Interviewer: One aspartate on the target takes hydrogen bonds from the binder right beside a patch of leucines. The target is a peptidase C39-like domain-containing protein from Enterobacteriaceae, possibly just one domain of it.

Its sequence is: MERKVFNASQQGDLDNLCGFYSVVNMMHWLYGNRIKRKPLFKTLVQYYDQHWPVIECLTSGMNSSQMDILLKCLKKARYSKYPITISQPFRMQRTQQTEQILKDCQAFLTSHEDGAILISDQYHWSVITHIDNEYLHFYDSWDYTRIKRTRYSLRRREGSYHLYPEAIYFIKRSEDIQ

The 68-residue starting minibinder is: QKVFNFSFDFLLKIFDFLKEMFPVLSLNSLKEIRDFFRENFDNFPPEYRKEISDFLEFIDDEIDEREQ

The two are predicted to dock like this:
């Protein structure tokens, strides 16, 4: 299986645009070069702008509520020929443990070669494509390549990446719909 | 907000990005971007101010064109 053909779109030094790049990179991971990445990026920015001023994103990034709305853009007619199934498996759970969340993420990616996980920590939105026994592996717009599982925590701690259960999206191709 | 911690190179990249996005941005968003840089002008390092002034002139021209 040849994965080295694809390189993720890069955000450059504009750290707060990673939400847009992550959606583009997720779709590119799922559908390959059938996704025209610059047109998708501009469509996502335009869709965001219909709901919020873009300056808010440039200064503060986006939160998961805004990402929810942004992902609806992919259900619109222009992108409906690239169907995806989206779930947020950790939003309604009251008590969770870091190890169980990572185990569930790993199981999803293992079960779905045509899947990806859109995720945010306290710094960055990105796309997880594979989890092994030691690392999470990213298709990323900046400098995330791989991060140790032990670096993740549900609590904000120095030297860790914060897990936000509400900001974890299991996404897969859903070509079975047609 | 720590918007004034931008490196000069980072600021130039923001301006290039915004200019590229102008065609898909609403008039309201253009005005909010303009107001952000106007309101914070004096809080940027003096060496950034020529580039910010040039950007403000550019975005003012875009806003004026759309209001025609």
């Amino acid at each position: 299986m040849e994965r080295k053909v694809f390189n993720a779109s890069q955000q450059g030094d504009l750290d707060n645009l990673c939400g847009f790049y992550s959606v583009v990179n997720m779709m590119h991971w799922l559908y390959g070069n059938r996704i025209k990445r610059k047109p998708l990026f501009k469509t996502l920015v335009q869709y965001y702008d219909q709901h919020w001023p873009v300056i808010e994103c440039l200064t503060s990034g986006m939160n998961s509520s805004q990402m929810d709305i942004l992902l609806k853009c992919l259900k619109k007619a222009r992108y409906s020929k690239y169907p995806i199934t989206i779930s947020q498996p950790f939003r309604m759970q009251r008590t969770q443990q870091t190890e169980q969340i990572l185990k569930d993420c790993q199981a999803f990616l293992t079960s779905h070669e045509d899947g990806a996980i859109l995720i945010s920590d306290q710094y960055h939105w990105s796309v997880i494509t594979h989890i092994d026994n030691e690392y999470l592996h990213f298709y990323d717009s900046w400098d995330y390549t791989r991060i140790k599982r032990t670096r993740y925590s549900l609590r904000r701690r120095e030297g860790s990446y914060h897990l936000y259960p509400e900001a974890i999206y299991f996404i897969k191709r859903s070509e079975d719909i047609q | 907000q720590k918007v004034f911690n931008f490196s000069f190179d980072f600021l130039l990249k923001i301006f290039d990005f915004l200019k590229e996005m102008f065609p898909v941005l609403s008039l309201n968003s253009l005005k909010e971007i303009r107001d952000f840089f106007r309101e914070n002008f004096d809080n940027f390092p003096p060496e950034y101010r020529k580039e910010i002034s040039d950007f403000l002139e550019f975005i003012d021209d875009e806003i004026d064109e759309r209001e025609q």

How do they meet?

Designer: Every structure and binding effect here is inferred by computation, not observed. That aspartate is the target's Asp49, held by binder Ser26 and Ser29. In the binder's first helix, Phe17 lies against target Leu14, Leu17, Phe41 and Leu58, while Lys13 pairs with target Asp13. Its second helix covers target Pro53, Ile55 and Thr59. Each candidate carries substitutions in the parent, the best binder so far.

Interviewer: Does a candidate with Leu18 to Phe and Val24 to Leu bind more tightly than the parent?

Designer: No, less tightly, by the prediction. Phe18 keeps the contact with target Leu58, and Leu24 trades packing on target Gln46 for a backbone hydrogen bond. Binder Ile14 and Phe17 lose target Leu14, so the bulkier pair may disturb neighbouring packing.

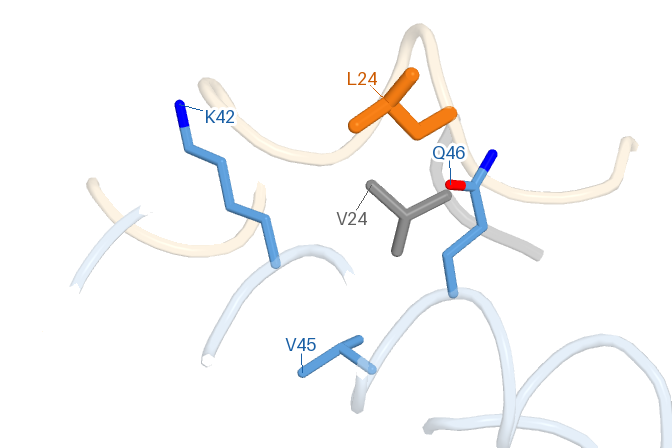
Val24 to Leu near target Lys42, Val45 and Gln46, with the old side chain gray, the new one orange and the target blue. Here and below, any dashes link polar atoms that lie close in one sampled model; the discussion ignores those that don't recur across predictions.

Interviewer: Do Gln1 to Ser, Ile14 to Met and Glu32 to Ala improve binding?

Designer: Yes, predicted binding goes up, and this becomes the parent. The flexible Met14 reaches target Leu58, where Ile touched target Leu14. Ala32 still rests on target Pro53, Ser1 makes no lasting contact, and Ser29 gains a hydrogen bond to the backbone of target Val54. No single substitution can take the credit.

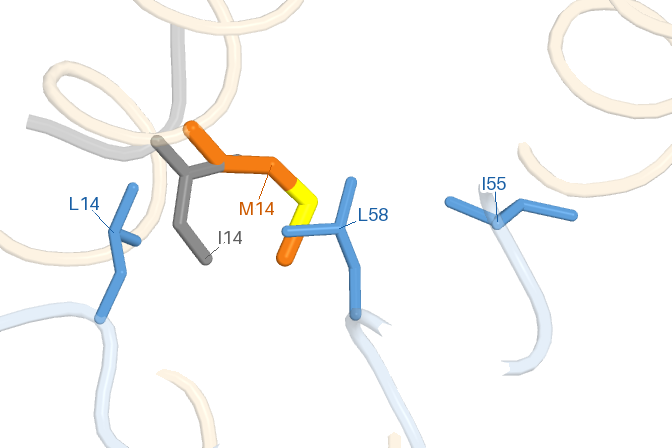
Ile14 to Met, with target Leu14, Ile55 and Leu58.

Interviewer: Is binding worse or better with Phe10 to Tyr, Phe17 to Leu and Glu20 to Gln?

Designer: Worse, the prediction says. Tyr10 keeps target Asp13 and Leu14 and adds a hydrogen bond to the Leu58 backbone. Position 20 hardly participates either way. But the binder's new Leu17 retains only target Leu14, suggesting it is too small to replace the ring.

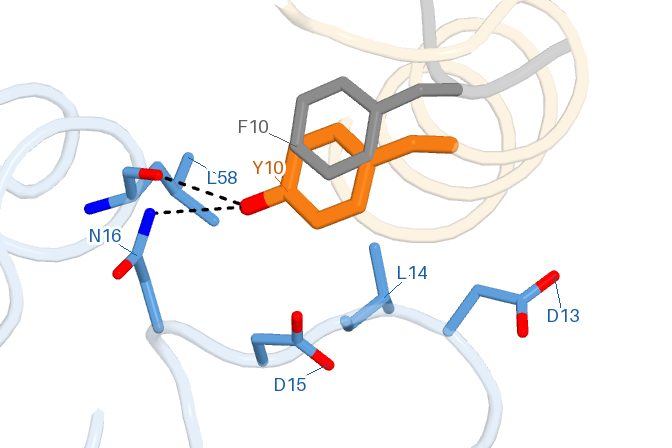
Phe10 to Tyr, with target Asp13, Leu14 and Leu58.

Interviewer: After Met14 to Arg, Val24 to Ala and Ser26 to Gly, does the binder attach better?

Designer: No, it is predicted to attach far less well. Arg14 leaves target Leu58 for a salt bridge with Asp15, and binder Phe17 loses target Leu14 and Leu58. Ala24 still touches target Gln46, while Gly26 keeps only the backbone bond to target Asp49. A charge beside the hydrophobic patch may cost more than its salt bridge repays.

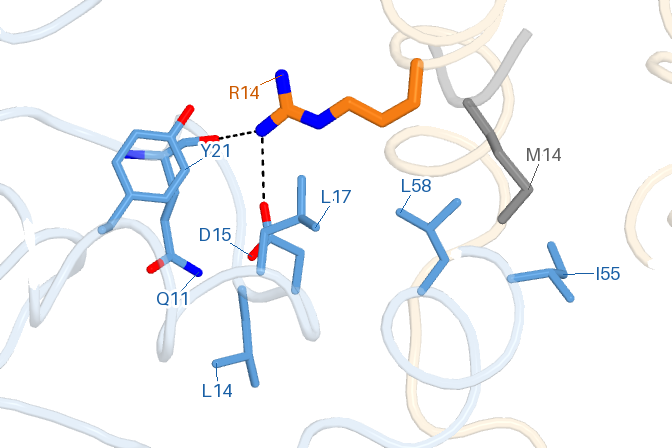
Met14 to Arg, with target Gln11, Asp15, Leu17 and Leu58.

Interviewer: Do Lys13 to Thr, Leu18 to Phe and Met21 to Ile give a tighter grip?

Designer: No, a looser one is predicted. Thr13 touches target Asp13 and Leu14 but cannot form the salt bridge. Ile21 only grazes the target, where Met lay on Lys42 and Val45. Phe18 adds target Ile55, but Met14 loses target Leu58.

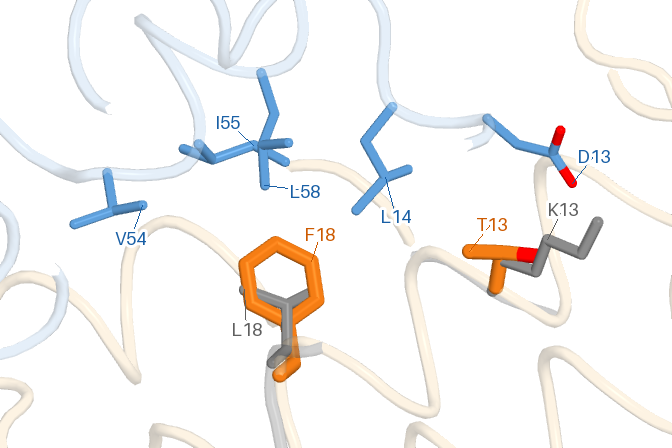
Lys13 to Thr and Leu18 to Phe, with target Asp13, Leu14, Ile55 and Leu58.

Interviewer: Do Asp9 to Ile, Met14 to Val and Phe37 to Ile help?

Designer: No, predicted binding stays about the same, so the parent stands. Positions 9 and 37 have little contact before or after. Val14 touches target Leu14 instead of Leu58. The binder shifts, and Phe17 loses target Leu58 while Ser1 and Phe4 find target Tyr164 and Ser60, perhaps compensating.

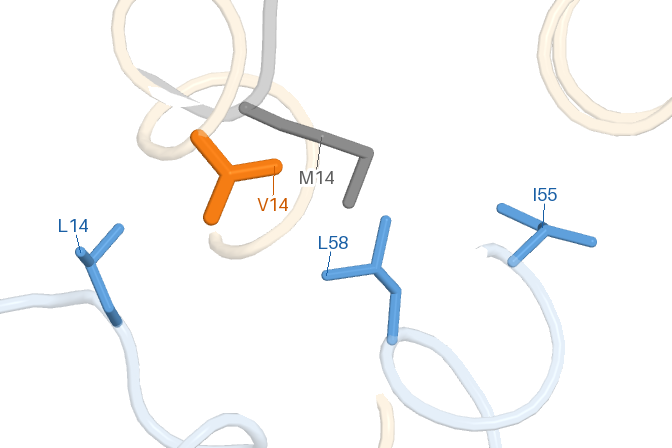
Met14 to Val, with target Leu14, Ile55 and Leu58.

Interviewer: Which way does binding go with Met14 to Asn and Ser26 to Leu?

Designer: It is expected to get worse. Asn14 leaves target Leu58 for Leu14, putting a polar amide against a hydrocarbon side chain, plausibly a poor match. Leu26 keeps the backbone bond to target Asp49 but lacks the hydroxyl's bond, and Ala32 loses target Pro53.

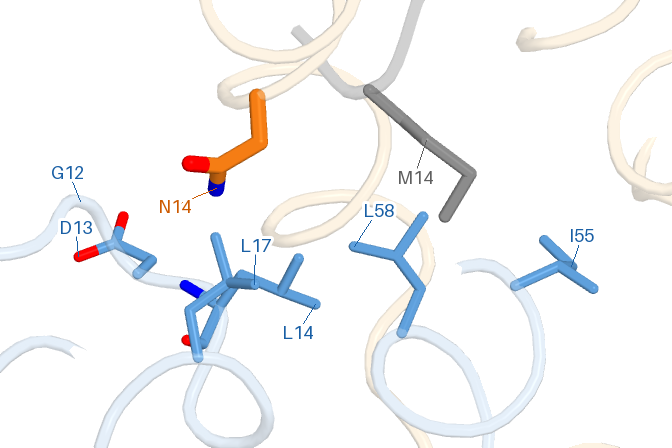
Met14 to Asn, with target Leu14 and Leu58.

Interviewer: Does the binder attach better after Phe17 to Asp and Ala32 to Phe?

Designer: No, far less well in the prediction. Asp17 gives up the ring's hydrophobic contacts for a hydrogen bond to target Tyr21, and the binder shifts. Phe32 adds target Ile55 to Pro53. The likely problem is a carboxylate facing leucines, which cannot replace the water it sheds.

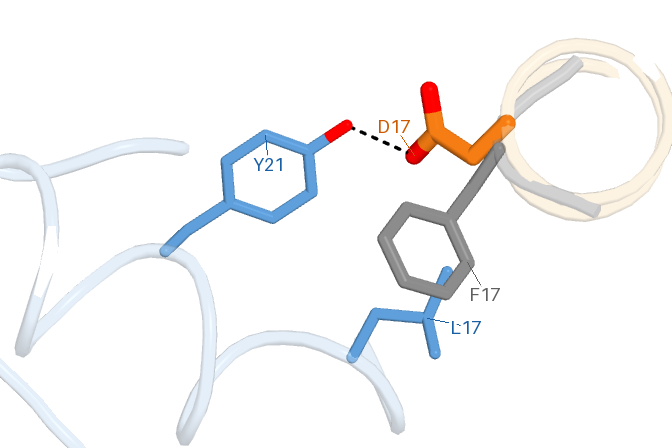
Phe17 to Asp, with target Leu17 and Tyr21 and the old binder laid onto the new pose.

Interviewer: Does the candidate with Phe10 to Arg and Val24 to Ile bind more tightly?

Designer: Yes, more tightly as modelled, making it the new parent. Arg10 exchanges packing on target Asp13 and Leu14 for a salt bridge with Asp15, which suits this acidic edge. Ile24 extends from target Gln46 to Lys42 and Val45. Either or both could be responsible.

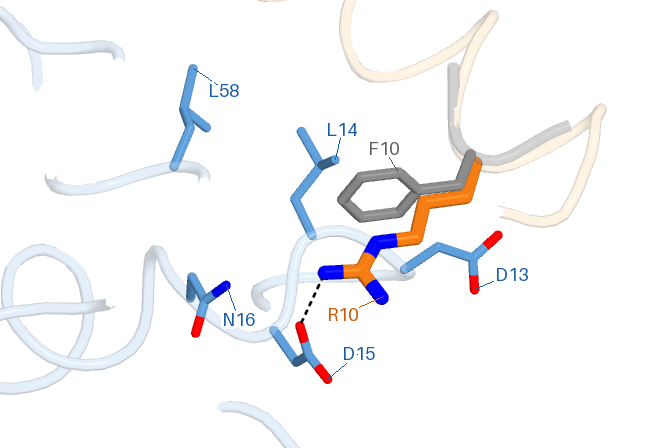
Phe10 to Arg, with target Asp13, Leu14 and Asp15.

Interviewer: Does binding improve with Phe17 to Tyr, Asn28 to Asp and Phe36 to Met?

Designer: No, predicted binding is far worse. Tyr17 keeps target Leu14 but loses Leu17, Phe41 and Leu58, so even an added hydroxyl may fit badly there. Met36 holds target Ile55 but loses Thr59, and Asp28 drops a faint contact with target Pro53.

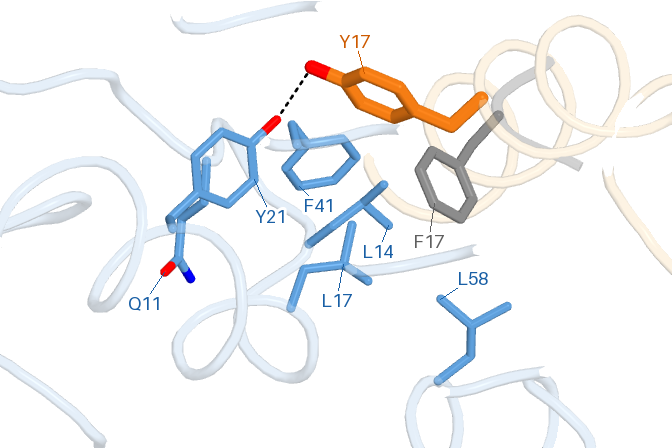
Phe17 to Tyr, with target Leu14, Leu17, Phe41 and Leu58.

Interviewer: Worse or better with Arg10 to Gln, Leu18 to Phe, Leu25 to Phe and Phe37 to Tyr?

Designer: Worse, by the computation. Neutral Gln10 bonds to the backbone of target Asp13 but forfeits the Asp15 salt bridge, a plausible cost. Phe18 adds target Ile55, Phe25 trades target Asp49 for Val45, and Tyr37 stays peripheral. Phe18 keeps appearing in weaker predictions, though never alone.

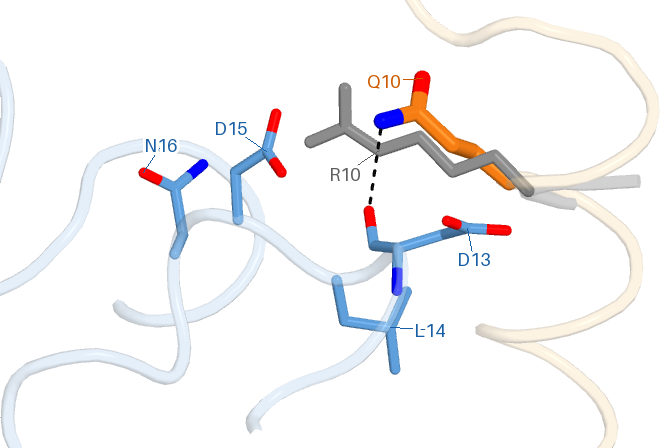
Arg10 to Gln, with target Asp13 and Asp15.

Interviewer: Is attachment better after Lys2 to Asn, Lys13 to Arg, Ser26 to Met and Asp35 to Ala?

Designer: Yes, it is predicted to attach better, and this becomes the parent. Arg13 preserves the salt bridge to target Asp13. Met26 loses the side-chain bond to target Asp49, but keeps the backbone one and reaches Gln50, so the serine hydroxyl appears dispensable. Positions 2 and 35 stay off the target. Binder Ser1 now bonds to target Asp15 and Asn16, and Arg10 also leans on Asp13.

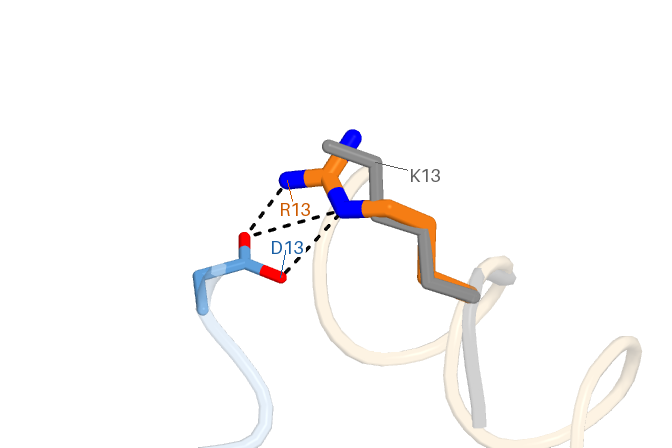
Lys13 to Arg, with target Asp13.

Interviewer: Do Arg10 to Tyr, Met21 to Val, Ile24 to Glu and Ile33 to Met tighten binding?

Designer: No, the modelled binding is far weaker. Tyr10 reaches target Leu14 and the Leu58 backbone but has no salt bridge to Asp15. Val21 loses target Lys42, Glu24 loses target Val45, and Met33 stays on target Ile55. The binder shifts and Ser1 lets go, so several losses may add up.

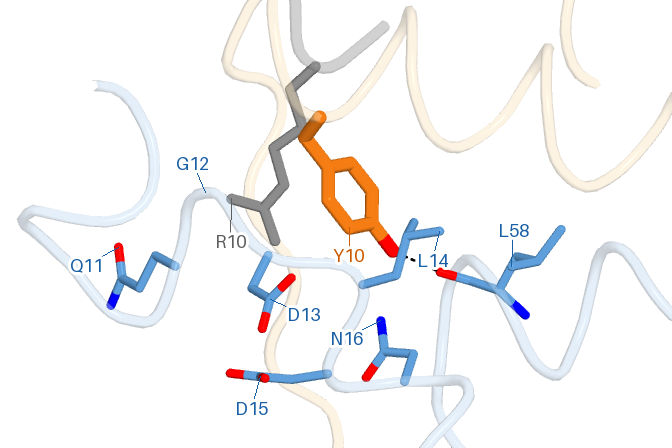
Arg10 to Tyr, with target Asp13, Leu14, Asp15 and Leu58.

Interviewer: Do Arg13 to Tyr, Glu20 to Tyr and Ser29 to Arg raise binding?

Designer: No, predicted binding falls sharply, with no reliable placement to read new contacts from. In the parent, Glu20 is marginal, Arg13 pairs with target Asp13, and Ser29 nestles among target Asp49, Pro53 and Val54. Tyrosine removes that charge pair, and arginine may be too large for serine's space.

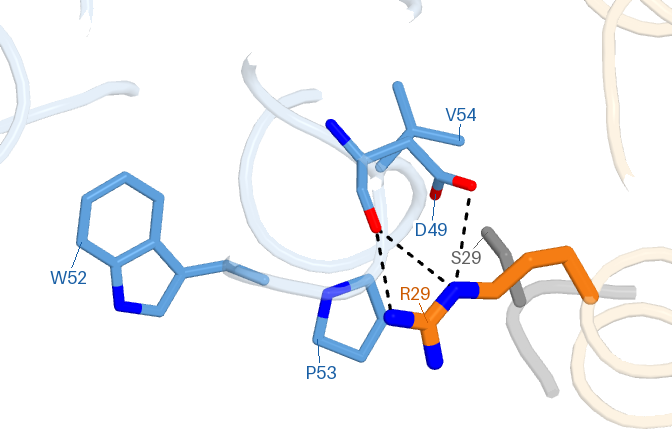
Ser29 to Arg, with target Asp49, Pro53 and Val54.

Interviewer: Is it worse or better with Arg10 to Leu, Arg13 to Gln, Phe17 to Gln and Leu18 to Ala?

Designer: Far worse in the prediction, and the bound arrangement is uncertain. The candidate removes the charges paired with target Asp13 and Asp15, the ring on the hydrophobic patch, and the leucine against target Leu58. Their individual costs cannot be separated.

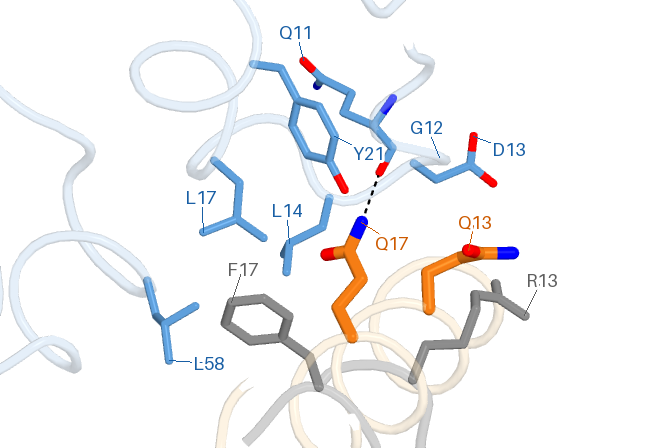
Phe17 to Gln and Arg13 to Gln, with target Asp13, Leu14, Leu17 and Leu58.

Interviewer: After Phe6 to Val, Leu25 to Lys and Phe36 to Tyr, does it attach better?

Designer: No, it is expected to attach far less well, again without a trustworthy structure. In the parent, Phe6 brushes target Leu14, Leu25 lies on target Asp49 and Val54, and Phe36 covers target Ile55 and Thr59. A charge and a hydroxyl may upset the packing at the latter two positions, but that is conjecture.

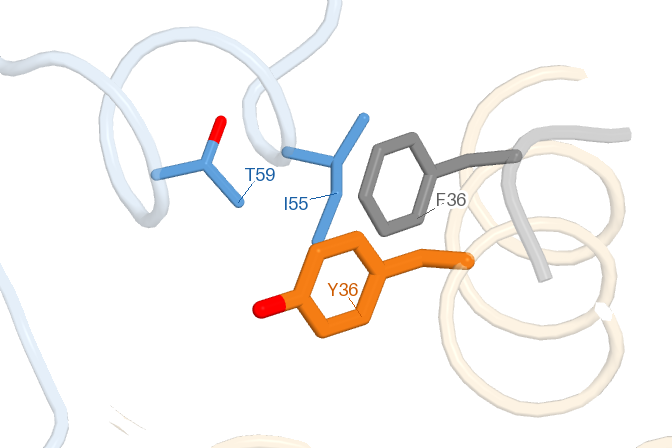
Phe36 to Tyr, with target Ile55 and Thr59.

Interviewer: Which design comes out best overall?

Designer: The parent that introduces Arg13 and Met26. It is predicted to bind far better than the start, with a confidently modelled interface.

Its sequence is: SNVFNFSFDRLLRMFDFLKEMFPILMLNSLKAIRAFFRENFDNFPPEYRKEISDFLEFIDDEIDEREQ

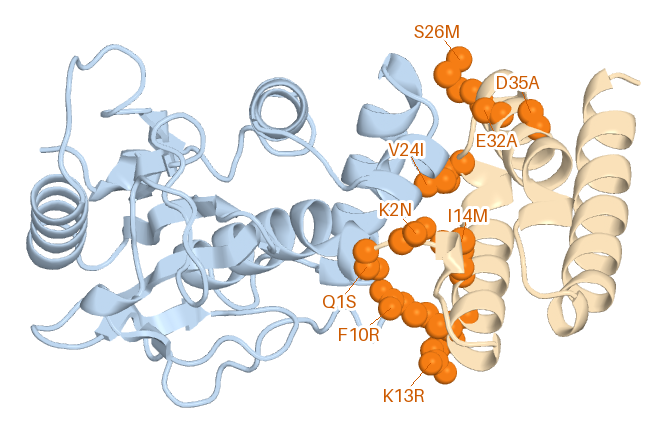
The final complex, with the target pale blue, the binder pale orange and side chains that differ from the start as orange spheres.

Interviewer: What does this target want from a binder?

Designer: The predictions favor a hydrophobic centre with polar partners around it. Binder Phe17 spans target Leu14, Leu17, Phe41 and Leu58, supported by Leu18. Met21 and Ile24 cover target Lys42 and Val45, Leu25 meets target Val54, and Ile33 and Phe36 cover target Ile55. At the acidic edge, they favor arginines at binder positions 10 and 13, facing target Asp15 and Asp13. Target Asp49 takes the backbone of binder residue 26 and a small hydrogen-bonding side chain, Ser29.

Because substitutions come in groups, the warnings are inferences too. The predictions argue against replacing Phe17, putting polar or charged residues at position 14, enlarging Leu18, shortening Met21, crowding position 29, or giving up either salt bridge.